# Fitting a nanobody to a bacterial DUF1330 protein

How does a binder grip a surface where small, nonpolar residues lie among charged and polar ones? Alanine, glycine and proline offer little to hold, while a lysine or arginine is costly to take out of water without a suitable partner. This is the problem posed by a site formed from helices and strands on the target, a bacterial DUF1330 domain-containing protein.

The target sequence is: MSRTSVDDSSAYDHRMAKGYWVVAYRWVSDPDALAKYGAQAGPVVLAEGGRFVVRGGKATGREHGAAERTVVVEFPSYDAAVAAYESDAYQAAVRILDGVAERDFRIVEGPE

The starting nanobody is: QVQLQESGGGLVQAGGSLRLSCAASGYTLSNLVVAWYRQAPGKEREFVAAIITDALTDYADSVKGRFTISRDNAKNTVYLQMNSLKPEDTAVYYCAAVDYSGRDFSIYWGQGTQVTVSS

The two are predicted to dock like this:
């Protein structure tokens, strides 16, 4: 039970490093457009193995953070998160938001 | 288990009309976002239309004014009325429903129905 330096995360670490979309809205001026975007983008996220960890729950702003819609999606890997964003299907959906929302959109690798 | 079944596809001349149906069993569609997608040979699946709420629908630019999505809650069925069909509408059409009710959101796809538009 006292193994301290085996290749180490190994015994209960069936996980690969996940990839994340971390999406903080600055503003949304057209709620119907946001709903249309979500309807197209949701299936893409799910098809690429994404899981919504946060989807528009209660938000509080601090410092430069806005108390606006926040979305966090977990993907099986960083590469999967990038591929979902760059897909033709997602890019078609994101154009719905042109001129009606501004987002700080980050794709980041999480821990294993 | 949600099962979706598309029907109503077939062969039609350009300018013609078809109505596709997406019927569900094992789940109620009335509160779900339901969408139609299509896939032509050698191409990626693309969005066609969605019914988001009873008052909010959306359409791909290529079908606006020609296609109408609707929902019949009594029959637990979503329809896609396809008018003024063009050869470029030829594809397998898939119905999709997103279930937001569980801890993990799920998408359910039908098996598809072929639409072929001849010139």
């Amino acid at each position: 039970m006292s193994r301290t330096s085996v290749d180490d995360s190994s015994a209960y670490d069936h996980r690969m490093a996940k990839g994340y979309w971390v999406v903080a809205y600055r503003w949304v001026s057209d709620p119907d457009a946001l709903a249309k975007y979500g309807a197209q983008a949701g299936p893409v996220v799910l098809a690429e193995g994404g899981r919504f960890v946060v989807r528009g729950g209660k938000a509080t702003g601090r410092e430069h953070g806005a108390a606006e819609r926040t979305v966090v999606v977990e993907f099986p890997s960083y590469d999967a998160a990038v591929a979902a964003y760059e897909s033709d299907a997602y890019q078609a959906a994101v154009r719905i938001l042109d001129g009606v929302a501004e987002r700080d959109f980050r794709i980041v690798e999480g821990p294993e | 288990q949600v099962q979706l079944q598309e029907s109503g596809g077939g062969l039609v001349q350009a300018g013609g009309s078809l109505r596709l149906s997406c019927a569900a069993s094992g789940y109620t569609l009335s509160n779900l976002v339901v969408a139609w997608y299509r896939q032509a040979p050698g191409k990626e699946r693309e969005f066609v239309a969605a019914i988001i709420t009873d008052a909010l629908t959306d359409y791909a630019d290529s079908v606006k004014g020609r296609f109408t999505i609707s929902r019949d809650n009594a029959k637990n069925t979503v329809y896609l009325q396809m008018n003024s069909l063009k050869p470029e509408d030829t594809a397998v059409y898939y119905c999709a429903a997103v279930d937001y009710s569980g801890r993990d959101f799920s998408i359910y796809w039908g098996q598809g129905t072929q639409v072929t538009v001849s010139s």

All structures and binding outcomes here are computed predictions, with no laboratory measurement behind them. Residues are numbered sequentially along each chain, without an antibody numbering scheme, and CDR1, CDR2 and CDR3 are the nanobody's variable loops. Each step edits the best design so far and is compared with it.

## Step 1: F105V

What happens when F105V replaces an aromatic ring in the nanobody's CDR3 with a small, branched side chain?

Predicted affinity is about the same. Like phenylalanine, valine rests against the target's L46, F52 and R55, which suggests that a compact nonpolar group can serve this patch without a ring. The starting design remains the best so far.

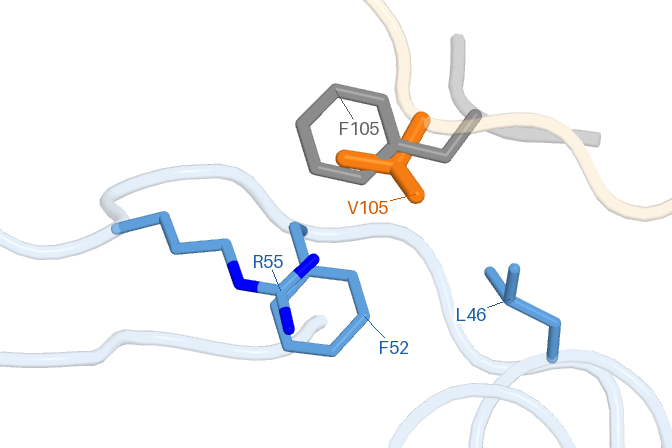
F105V beside target residues L46, F52 and R55, with the old side chain in gray, the new one in orange and the target's residues in blue. The close-ups each come from a single predicted structure, whose polar contacts are dashed; only those that persist from model to model count as bonds in the text.

## Step 2: D58E

How does the nanobody fare with D58E, which lengthens an acidic CDR2 side chain by one carbon?

It is predicted to bind far worse, and D58 stays. The aspartate lies against the target's K36, whose positive charge complements its own. Glutamate preserves that charge, so length may matter, but the variant cannot be placed reliably enough to show how.

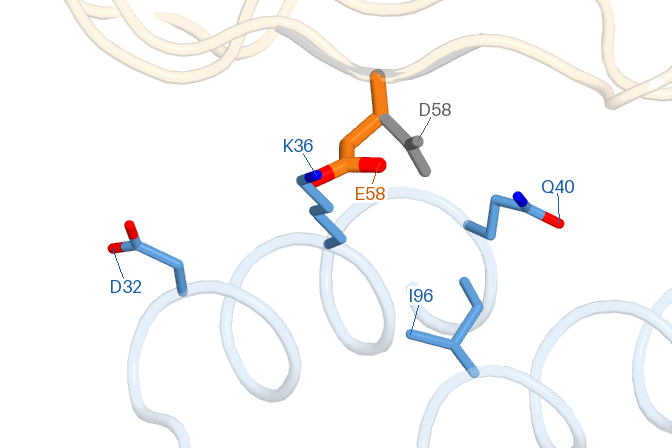
D58E laid onto the earlier design's pose, with target residues D32, K36, Q40 and I96.

## Step 3: D58N

What does D58N do, keeping the size of this CDR2 residue while removing its charge?

It brings a large predicted loss and is set aside. Where aspartate meets the target's K36, the asparagine variant has no dependable modelled arrangement. Taken with the glutamate result, this suggests that the position needs both a negative charge and a short reach.

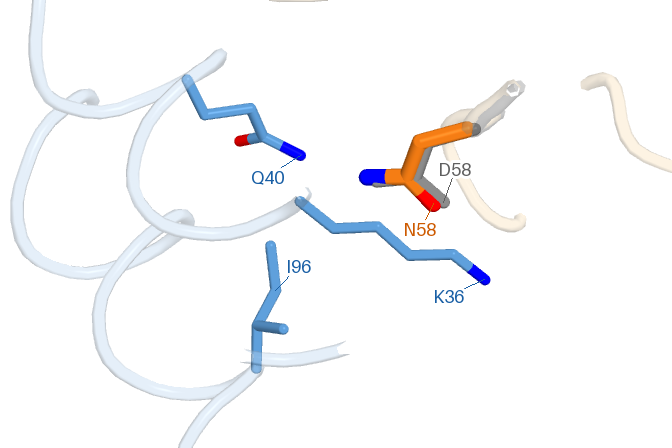
D58N superimposed on the earlier design's pose, near target residues K36, Q40 and I96.

## Step 4: I107L

Does it matter that I107L moves the branch point of a nonpolar CDR3 side chain?

Yes, the variant is predicted to bind more tightly, and L107 is carried forward. Both isomers touch the target's P43 and L46, while the nanobody's framework residue Y37 loses its contact with P43. Leucine may fit this nonpolar stretch of helix more comfortably, though the contacts alone do not explain the gain.

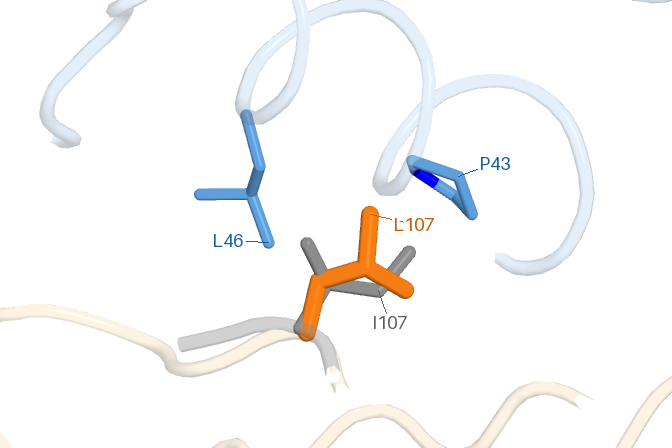
I107L next to the target's P43 and L46.

## Step 5: L56W

What follows when L56W puts a large aromatic side chain into CDR2?

Predicted affinity is much lower, so L56 is retained. Leucine sits against the target's D32 and K36, charged residues whose carbon stems can still support nonpolar packing. Tryptophan may be the wrong shape for that spot, but its placement is too uncertain to reveal any clash.

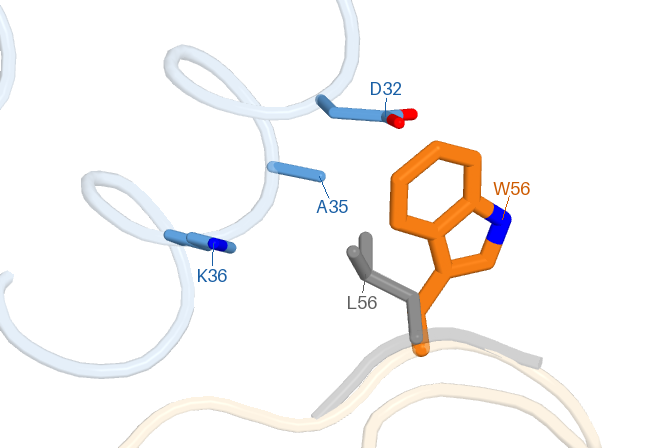
L56W laid onto the earlier design's pose, with target residues D32, A35 and K36.

## Step 6: L56V

And if L56V makes the same CDR2 side chain smaller?

The result is a far poorer predicted binder, and the edit is dropped. No trustworthy complex emerges to compare with leucine's contacts at the target's D32 and K36. Since valine is also nonpolar, the likely requirement is leucine's particular reach and shape.

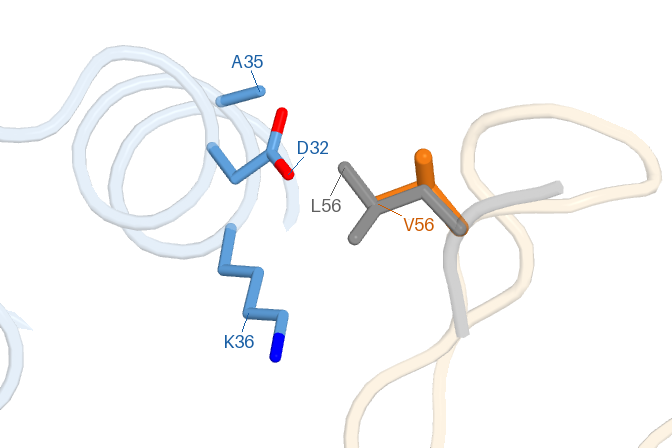
L56V alongside the target's D32, A35 and K36.

## Step 7: D58N

How does the neutral amide of D58N behave in CDR2 now that the nanobody carries L107?

This variant is predicted to bind far more weakly, so aspartate stays. N58 keeps the contact with the target's K36 and adds a hydrogen bond to its Q40, and the nanobody's Y37 returns to the target's P43. Added contacts need not mean a better design: here the lost charge beside the lysine plausibly outweighs them.

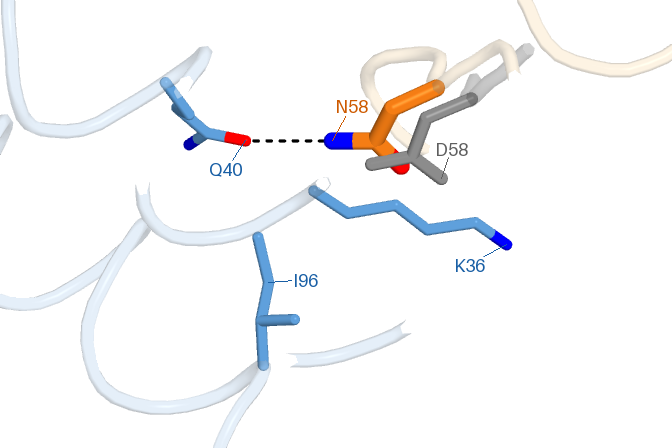
D58N among target residues K36, Q40 and I96.

## Step 8: L56H

What is the effect of L56H, which brings a polar ring into CDR2?

The predicted loss is large, and leucine keeps its place. Histidine could in principle hydrogen bond to leucine's neighbours, the target's D32 and K36, but the variant settles into no convincing position. Together with tryptophan and valine, it points to a need for a closely fitted aliphatic side chain.

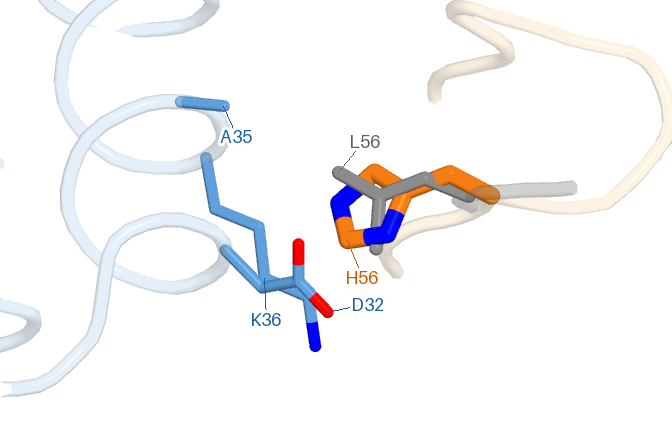
L56H overlaid on the earlier design's pose, beside target residues D32, A35 and K36.

## Step 9: I52V

How does the design respond when I52V trims a single carbon from a CDR2 side chain?

It is predicted to bind much worse, so I52 remains. Isoleucine spans A35, K36 and A39 on a target helix, whereas the valine variant's contacts cannot be read with confidence. Alanines project very little, so the nanobody probably has to supply the nonpolar bulk that closes the gap.

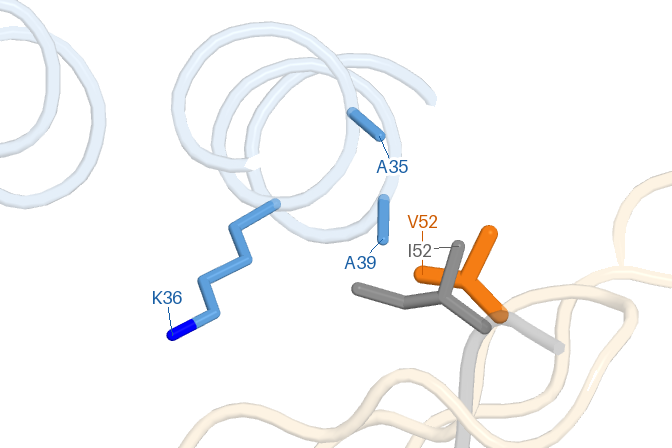
I52V facing the target's A35, K36 and A39.

## Step 10: D58Q

What comes of D58Q, which makes this CDR2 residue both longer and neutral?

Predicted affinity is far lower, and the edit is not kept. The nanobody adopts a different pose, in which position 58 leaves the target's K36, lies against its S29, and hydrogen bonds to S29 and the target's G99 backbone. These bonds belong to another arrangement, and the result again fits a preference for a short acid beside the lysine.

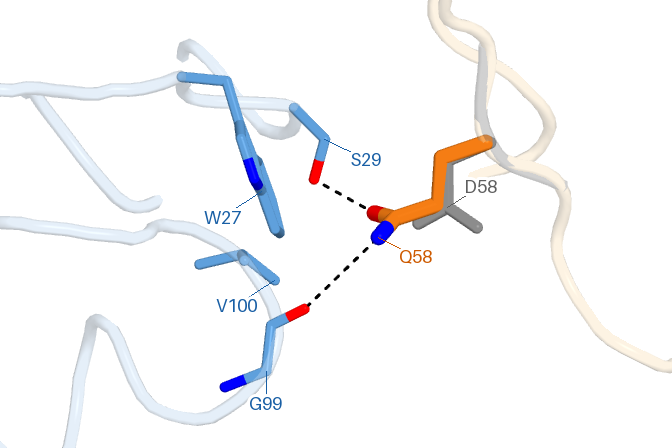
D58Q with the old binder laid onto the new pose, showing target residues W27, S29, G99 and V100.

## Step 11: D58E

How does the longer acid of D58E fare in CDR2 with L107 present?

It makes a much poorer predicted binder, leaving D58 in place. Glutamate still touches the target's K36 and also reaches its I96, while the nanobody's Y37 and L107 pick up the target's P43 and A47, respectively. These contacts do not account for the loss, though the extra carbon may put the charge in a less favorable spot.

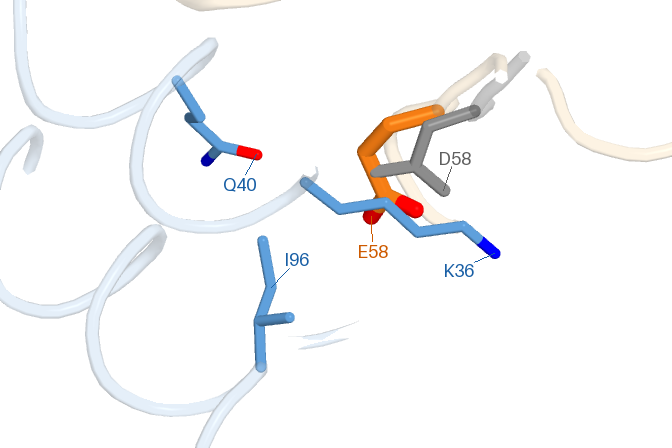
D58E near the target's K36, Q40 and I96.

## Step 12: F105V

What does F105V, the exchange of a ring for valine in CDR3, do alongside L107?

Here it gives a predicted gain, and V105 joins the best design so far. The side chain meets the target's L46, F52 and R55 both before and after, so the contacts offer no clear cause. The same edit is neutral with I107 in step 1, which suggests that these nearby CDR3 residues influence each other's fit around the target's L46.

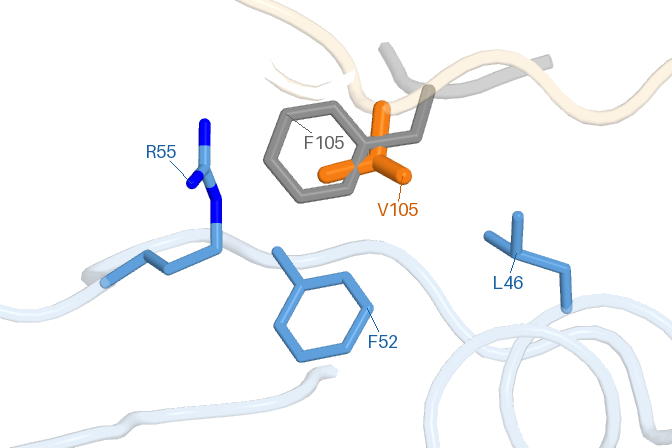
F105V against target residues L46, F52 and R55.

## Step 13: V98L

What changes when V98L extends a nonpolar CDR3 side chain by one carbon?

The nanobody is predicted to bind better, and L98 is carried forward. Valine touches the target's P43, while leucine keeps that contact and also reaches A39, a helical turn away. Covering more of this low, nonpolar surface is a plausible source of the gain.

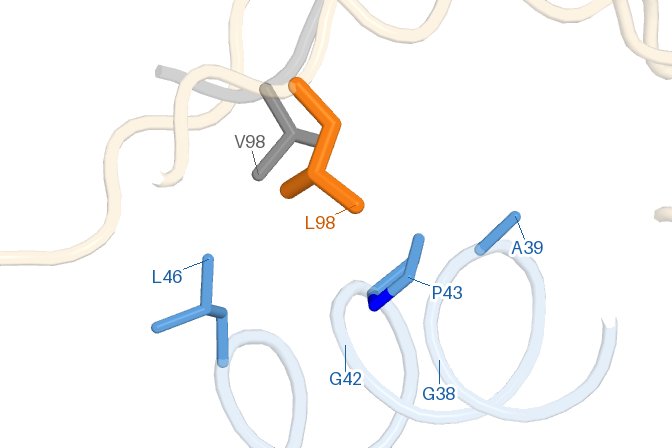
V98L with the target's G38, A39, G42, P43 and L46.

## Step 14: G102E

What happens when G102E gives a CDR3 glycine an acidic side chain?

Predicted binding is essentially unchanged, so G102 stays. Either residue hydrogen bonds to the target's R55 through its backbone, an interaction that needs no particular side chain. Glutamate forms no modelled salt bridge with the arginine, which may be why its charge adds nothing evident.

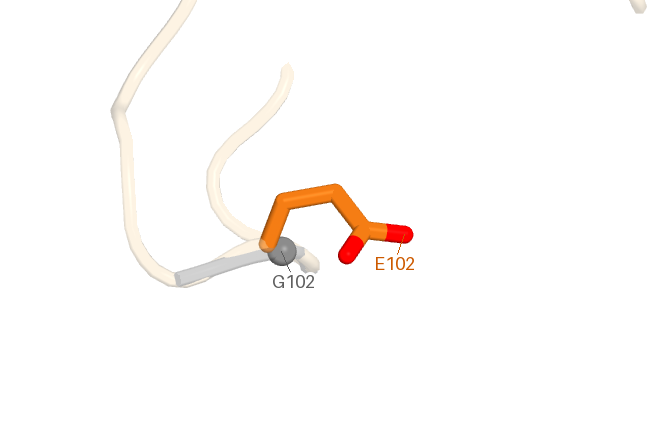
G102E in close-up, with no target residue near enough to be drawn.

## Step 15: I52E

How does I52E, which swaps a nonpolar CDR2 side chain for an acid, affect the design?

The variant is predicted to bind much more weakly, and isoleucine is kept. Its packing against the target's A35, K36 and A39 gives way to a complex too uncertain to interpret. Although glutamate could pair with lysine, it probably fails, as valine does, to give the alanines enough nonpolar cover.

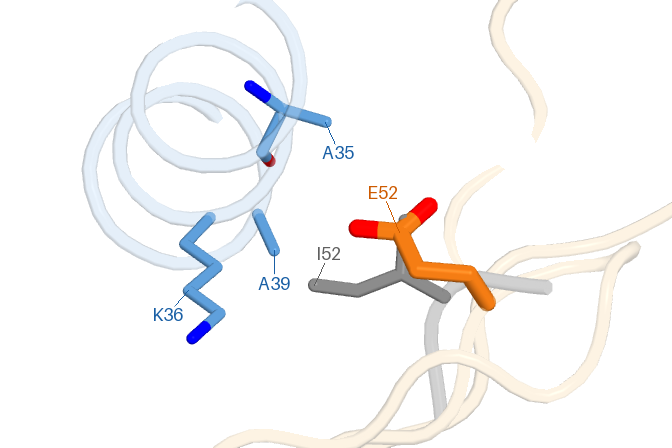
I52E laid onto the earlier design's pose, with target residues A35, K36 and A39.

## Step 16: Y100E

What results when Y100E trades an aromatic CDR3 residue for an acid?

Predicted affinity holds roughly level, and Y100 remains. Tyrosine hydrogen bonds to the target's G38 backbone, leans on its R55, and bonds to that arginine through its own backbone. Glutamate keeps only the last of these, and the nanobody's L98 and L107 lose touch with the target's A39 and L46, respectively. Attraction to the arginine might compensate, but the contacts leave the even outcome unexplained.

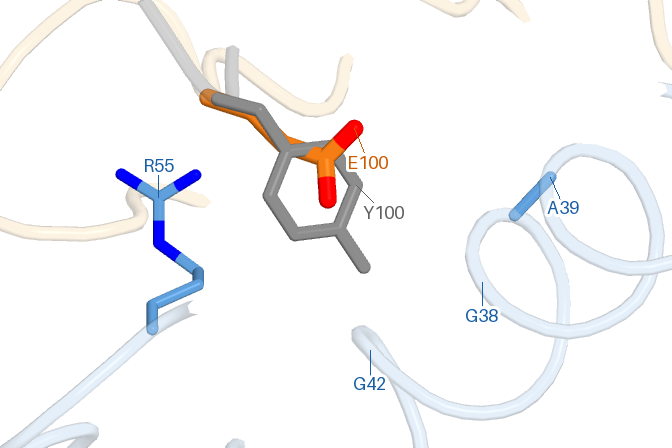
Y100E beside target residues G38, A39, G42 and R55.

## The resulting design

Which design comes out best overall?

It is the one from step 13, which combines I107L, F105V and V98L, all in CDR3. It is predicted to bind far better than the starting nanobody, and its interface is modelled with confidence.

Its sequence is: QVQLQESGGGLVQAGGSLRLSCAASGYTLSNLVVAWYRQAPGKEREFVAAIITDALTDYADSVKGRFTISRDNAKNTVYLQMNSLKPEDTAVYYCAALDYSGRDVSLYWGQGTQVTVSS

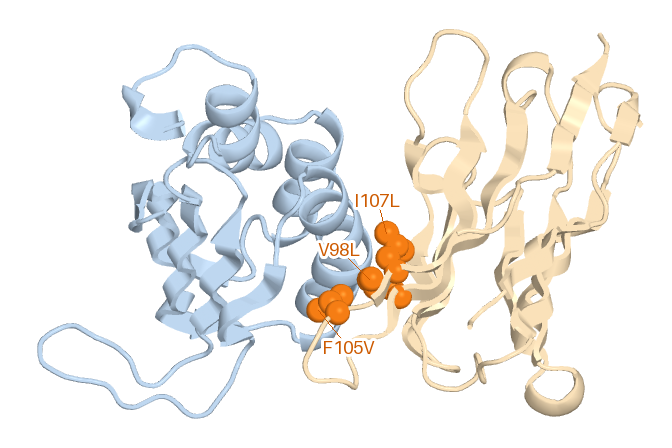
The whole final complex, with the target in pale blue, the nanobody in pale orange and the side chains that differ from the start as orange spheres.

## What does this target want from a binder?

The predictions favor closely fitted aliphatic side chains along the target's helical surface. In CDR3, that means L98 over the target's A39 and P43, L107 over its P43 and L46, and, with L107 present, a compact V105 against its F52 and R55. The nanobody's V33 in CDR1 and F47 in the framework also touch the target's A39 and Q40, respectively, though no edit tests them.

In CDR2, the predictions favor keeping I52 against the target's A35, K36 and A39, L56 against its D32 and K36, and the short acid D58 beside that same lysine. Nanobody positions 100 and 102, whose backbones hydrogen bond to the target's R55, are more forgiving: each accepts glutamate, without predicted benefit.

The changes to avoid are a shorter or acidic residue at nanobody position 52, a smaller or ring-bearing one at 56, and a longer or neutral one at 58. Every such edit tried brings a large predicted loss, even when it looks chemically conservative or adds contacts.